Engineer: The target is an NlpC/P60 domain-containing protein from a Saprospiraceae bacterium: MLITSFIWSVFLLATLPGDYSCKKNLDTWVPEIAHRLSRDSIWYDARKGSDCSGMMHRLFDSLEQRCSNFDLPGRSYRDSKGLAAYYAKSKALEIVSDPLKSAKQIRTGMLLFFSYKPSAKGDKIPEGICHVGMVTGIQEGPDGNRVSGIELFHGHRPGTVASISTLRNAGKSSQAYRNGAQYWVAYAAID

The starting minibinder is: MFELAEYLSSLEIYELVKKFMMKNPEYKKLIEKYEDDDRMIQKIIGKMMEIMEENPELVDEVLAM

Modelled complex:
Amino acid sequence: MLITSFIWSVFLLATLPGDYSCKKNLDTWVPEIAHRLSRDSIWYDARKGSDCSGMMHRLFDSLEQRCSNFDLPGRSYRDSKGLAAYYAKSKALEIVSDPLKSAKQIRTGMLLFFSYKPSAKGDKIPEGICHVGMVTGIQEGPDGNRVSGIELFHGHRPGTVASISTLRNAGKSSQAYRNGAQYWVAYAAID
Amino acid sequence: MFELAEYLSSLEIYELVKKFMMKNPEYKKLIEKYEDDDRMIQKIIGKMMEIMEENPELVDEVLAM
């Protein structure tokens, strides 16, 4: 009958195109998942897997529930340094030597990596990577050509709940898009 | 062998900040007062990290230990 034929057609379409469409849904899924995780009031605790990188793995779990074809690091890449190494192995880790320039490349679904030490020219993997977050959105400045803010979902630090912060354009490269005292040193697009 | 101990990286920063705070008698007393209250200890350590965000000299001191 027509109803059963329509159901089978919808089911078939959902299984085939989905394999190649995981990435195209990041603009919708990442902010949705990040807002849900933020509303769950999850306290920062590395022992419970809710520190900065632990929250990335929880976000990855939610993405994989939506689409099985993501290529995401497993929990053996537990800390932020490990996550950065995962992307460096496939030459997908981008080094940030000029945050004002690099911000133009940032979009929802990218991981940002931070260190208390700025990146040096020629680094393959910046030293001291100690923090990570997921881009959930981009704010443009009044002139329309500048990124005024980058919205970042992360487990920020002990004593806080996982939430979305805004990293600001400070006008100077050395101060742009910092996570407090931590420099933005690398990024990677999840795939 | 993978050195992907995410727990150790986060814990290493936490312990450095805690060690730094234990050098100050007032902070030491505060930490000792709440040593059995995990949530409060995490809030105390997290507050110091927030202060470090606004005071780069403190970051340098903590990392130099």

Analyst: All structures here are computed, and the binding outcomes are judged from those models rather than measured.

Engineer: In the first trial, what would you expect I13D with Q42N to do to binding strength?

Analyst: Probably strengthen it. The starting design has no reliable placement. Now the binder's D13, in helix 2, rests against the target's Y116, C130 and H131, hydrogen-bonds to H131 and Q182, and pairs backbones with C130. Binder N42, in helix 4, meets target P158. Both substitutions carry forward, though their contributions cannot be separated.

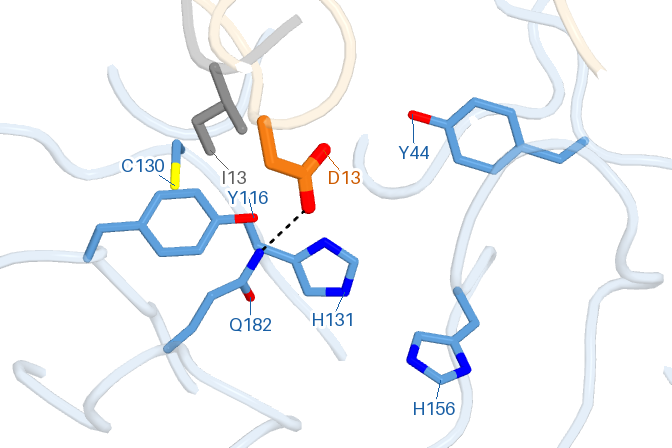
I13D near target Y116, C130, H131 and Q182, with the old side chain gray, the new one orange and target residues blue. These views use one predicted model apiece and draw its polar contacts as dashes; the text counts only contacts that most of the models share.

Engineer: Does D13M with M52L improve complementarity with the target?

Analyst: No, predicted binding is far worse, with no dependable pose. Methionine cannot reproduce aspartate's side-chain hydrogen bonds, and the binder's M52 had been lying against target Y116. Either change could be responsible.

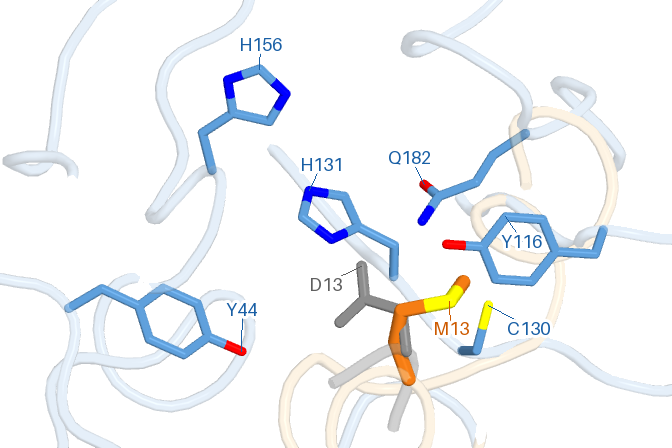
D13M overlaid on the earlier pose, near target C130, H131 and Q182.

Engineer: How would E3L with D13S change engagement?

Analyst: It greatly weakens modelled engagement, leaving the placement uncertain. The binder's E3, in helix 1, has no consistent target contact, so suspicion falls on D13S. Serine is polar, but may be too short to bridge the target's H131 and Q182.

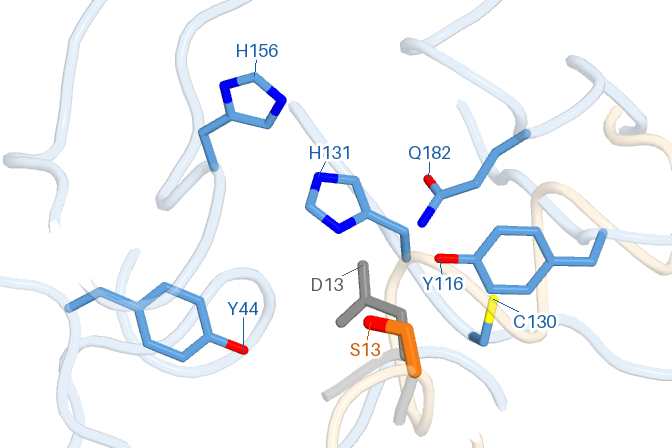
D13S overlaid on the earlier pose, near target H131 and Q182.

Engineer: Would Y14K help or hurt?

Analyst: Hurt badly, by prediction. In the running best, the binder's Y14 ring sits against target Y44, A46 and P158; with lysine, no convincing complex forms. A flexible, charged chain probably substitutes poorly for a flat ring there.

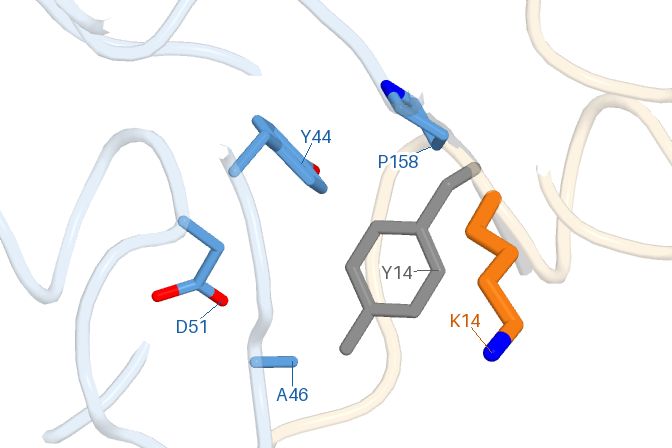
Y14K beside target Y44, A46, D51 and P158.

Engineer: For V17L with M49F, is binding stronger or weaker?

Analyst: Much weaker in the model, which cannot place the binder reliably. Binder V17 only grazes target Y116, while M49, in helix 4, fits against target R157 and P158. Both replacements are bulkier, so crowding is plausible at either site.

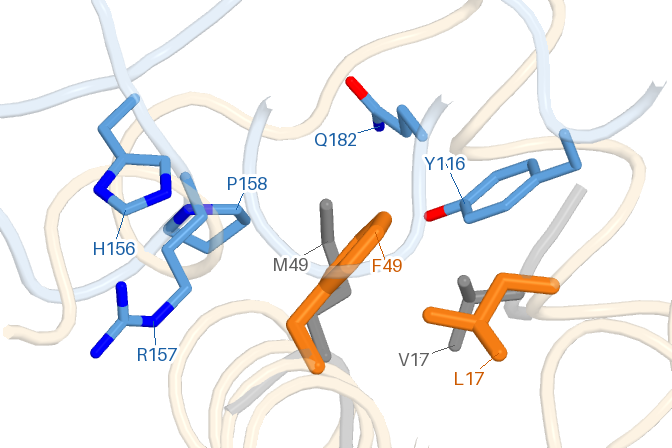
M49F and V17L overlaid on the earlier pose, near target Y116, R157 and P158.

Engineer: What would you expect from E12R?

Analyst: Probably far weaker binding, as the pose becomes unreliable. The binder's loop residue E12 hydrogen-bonds to target S53 and S80, including the S80 backbone, and touches D79. Target D51 is close, so reversing the charge looks attractive, but arginine cannot accept hydrogen bonds as glutamate does. Those bonds apparently outweigh the repulsion.

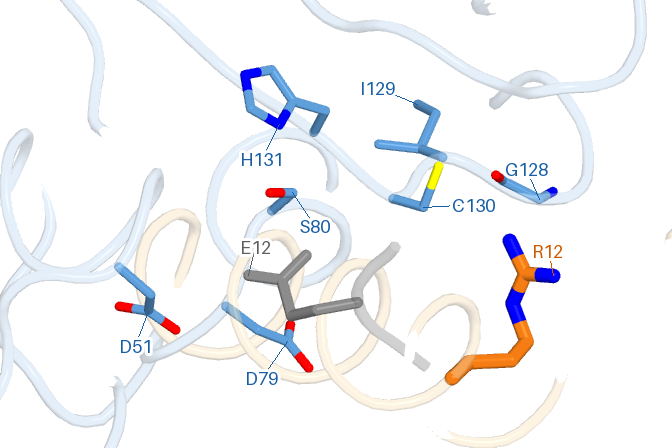
E12R overlaid on the earlier pose, near target D51, D79 and S80.

Engineer: Does D13L improve the fit?

Analyst: No, computed binding worsens sharply and the binder loses its defined position. This trial isolates position 13. Leucine resembles aspartate in shape but cannot hydrogen-bond to target H131 and Q182. Together with the methionine and serine variants, that suggests the carboxylate itself matters.

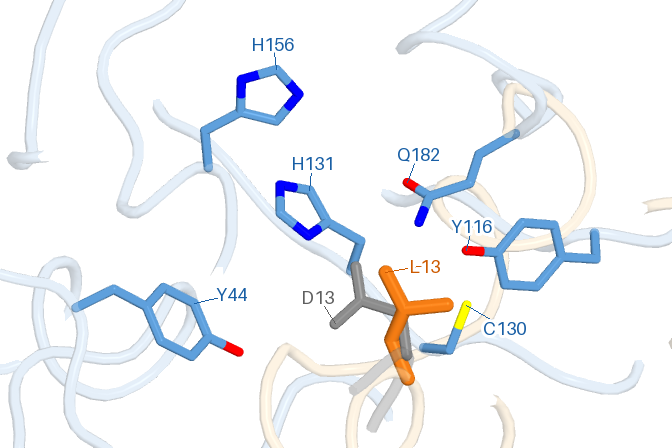
D13L overlaid on the earlier pose, near target C130, H131 and Q182.

Engineer: How would D38L affect engagement?

Analyst: It weakens predicted engagement greatly, with no trustworthy pose remaining. The binder's D38, in helix 4, forms a salt bridge with target R47. Leucine removes that charge pairing, which probably helps hold the helix in place.

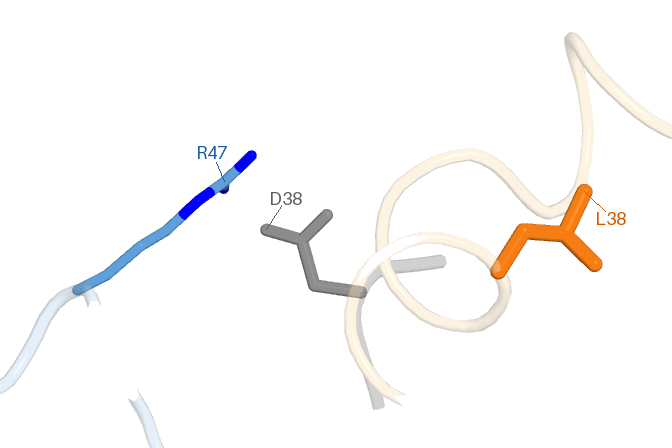
D38L overlaid on the earlier pose, beside target R47.

Engineer: Would Y14H help or hurt the interaction?

Analyst: Help greatly, according to the prediction. The binder's H14 keeps tyrosine's contacts with target Y44 and P158 and adds a hydrogen bond to Y44. Contact with target A46 disappears, as does that between binder L16 and target C130. Unlike lysine, histidine retains a ring, and this smaller, polar one seems better suited. Y14H joins the running best.

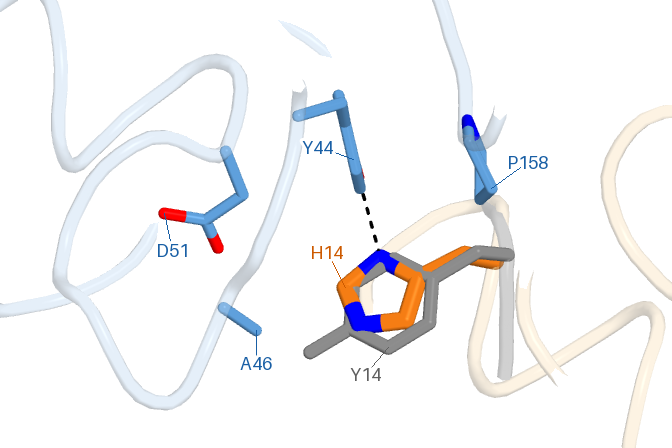
Y14H beside target Y44, A46, D51 and P158.

Engineer: Is the M22E variant stronger or weaker?

Analyst: Neither; predicted binding is about equal. Neither residue at binder position 22 consistently reaches the target, yet the pose shifts. Binder F2 and Y7 meet target R47, E12 approaches the like-charged target D79, and D13 loses its contacts with target Y116 and C130. No direct contact explains the shift, and the running best keeps M22.

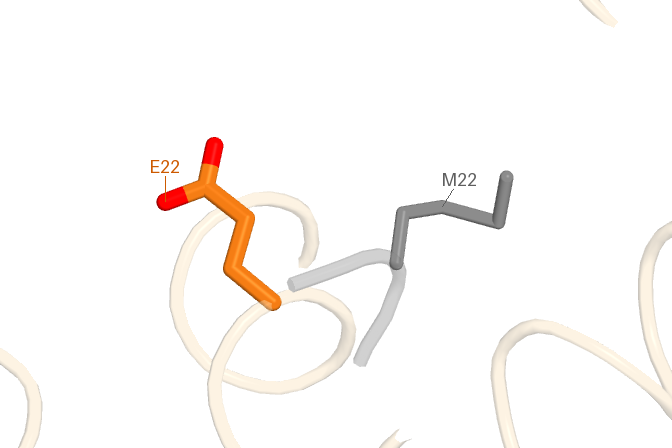
M22E with the old binder overlaid on the new pose, and no target residue close enough to draw.

Engineer: What should E3M with L16N do to binding?

Analyst: Probably weaken it severely; the model no longer settles on a pose. Binder E3 lies outside the interface, whereas L16 leans on target Y116. Putting a polar amide against that aromatic ring is the likelier cause, though it is not isolated.

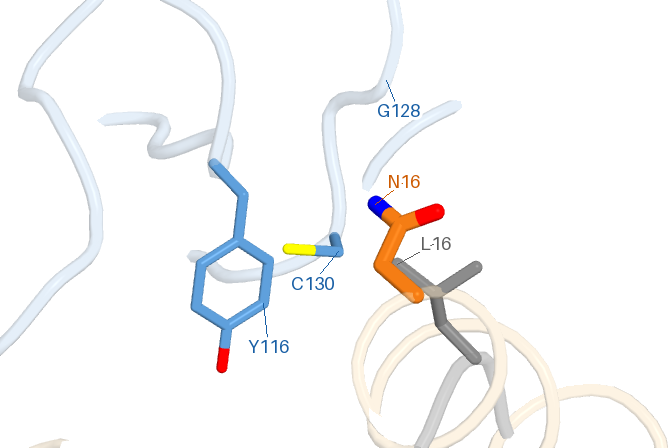
L16N near target Y116, G128 and C130.

Engineer: Does L11F with E12I improve complementarity?

Analyst: No, modelled binding is far worse and the placement doubtful. The binder's loop residue L11 only brushes target I129 and C130, and phenylalanine may not fit there. Isoleucine also removes E12's side-chain hydrogen bonds to target S53 and S80. Either could matter.

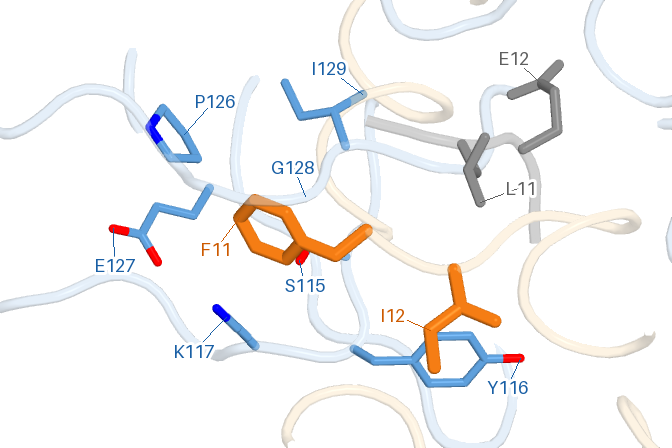
E12I and L11F overlaid on the earlier pose, near target Y116, G128 and I129.

Engineer: How would E53T change engagement?

Analyst: It sharply weakens computed engagement, leaving no credible pose. The binder's E53, in helix 4, forms a salt bridge with target R157 and touches G180. Threonine probably lacks both the charge and the reach this needs.

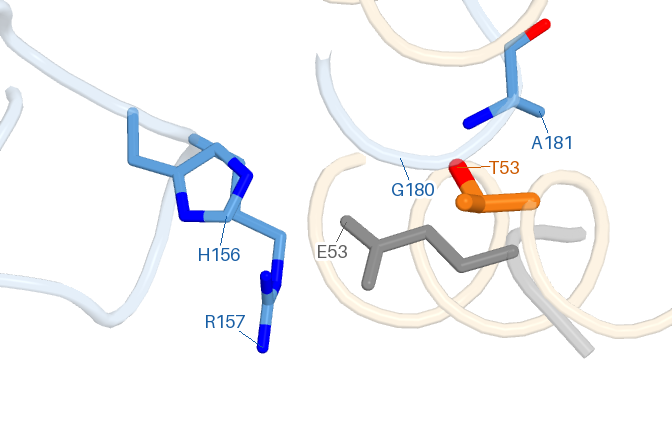
E53T overlaid on the earlier pose, near target R157 and G180.

Engineer: Would L11F with E50I help or hurt?

Analyst: Hurt considerably, in the prediction, which again finds no reliable arrangement. Binder E50 lies along target R157 and forms another salt bridge with it, which isoleucine cannot do. But L11F is present in this trial too, so E50I cannot take the blame alone.

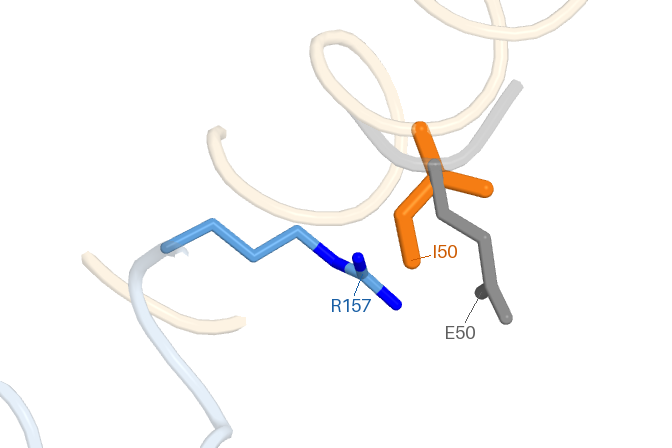
E50I overlaid on the earlier pose, beside target R157.

Engineer: Is binding stronger or weaker with D38P?

Analyst: Weaker, as predicted, though a pose survives. The binder's proline touches target R47 without the salt bridge. Binder P56 gains contact with target A181, while binder I45 and L63 lose target P158 and K117, respectively. Both replacements at 38 point to the value of the charge; the contacts do not explain why proline costs less than leucine.

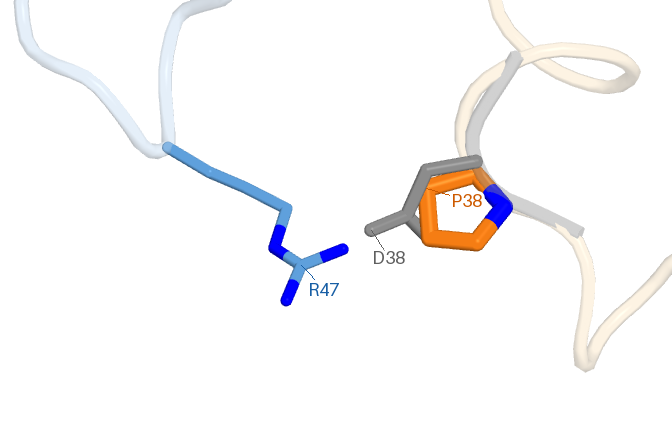
D38P beside target R47.

Engineer: What would you expect K43L to do?

Analyst: Probably strengthen binding. The binder's K43, in helix 4, has no consistent target contact, and leucine makes only a light one with target G159. That hardly explains the gain, although leucine might also steady the helix or remove an unhelpful charge. The substitution is kept.

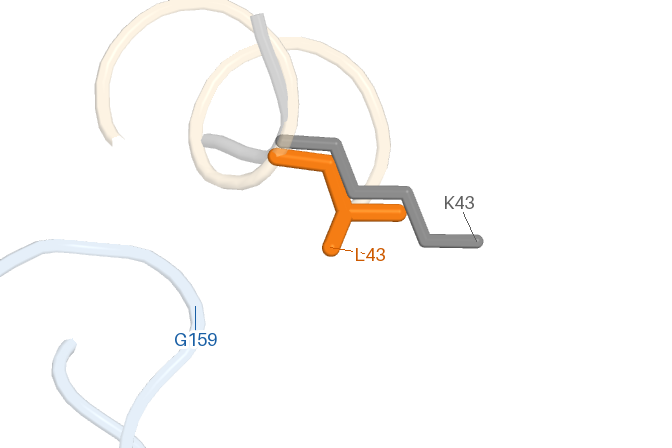
K43L beside target G159.

Engineer: Which design is best overall?

Analyst: The one combining I13D, Y14H, Q42N and K43L, with a confidently modelled interface and far better predicted binding than the start: MFELAEYLSSLEDHELVKKFMMKNPEYKKLIEKYEDDDRMINLIIGKMMEIMEENPELVDEVLAM

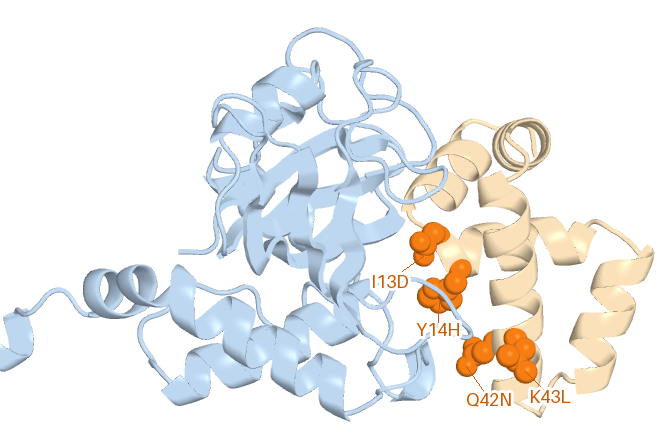
The final complex, with the target pale blue, the binder pale orange and side chains that differ from the start as orange spheres.

Engineer: What does this target want from a binder?

Analyst: The predictions favor a polar cluster where binder helix 2 begins: glutamate at 12 for target S53 and S80, aspartate at 13 for target H131 and Q182, and histidine at 14 for target Y44 and P158. Along helix 4, they favor acids facing the target's arginines, with D38 at R47 and E53 at R157, probably supported by E50.

The final model also sets binder L16, M52, V59 and L63 against target Y116, and binder I45 and M49 against target P158, suggesting nonpolar side chains at these positions. Binder N42 hydrogen-bonds to the target's Y44 backbone, and leucine is preferred to lysine at 43.

The predictions argue against removing those acids, reversing the charge at 12 or putting lysine at 14. Extra bulk at 11, 17 or 49 and a polar residue at 16 also look risky, though each appears only alongside another substitution.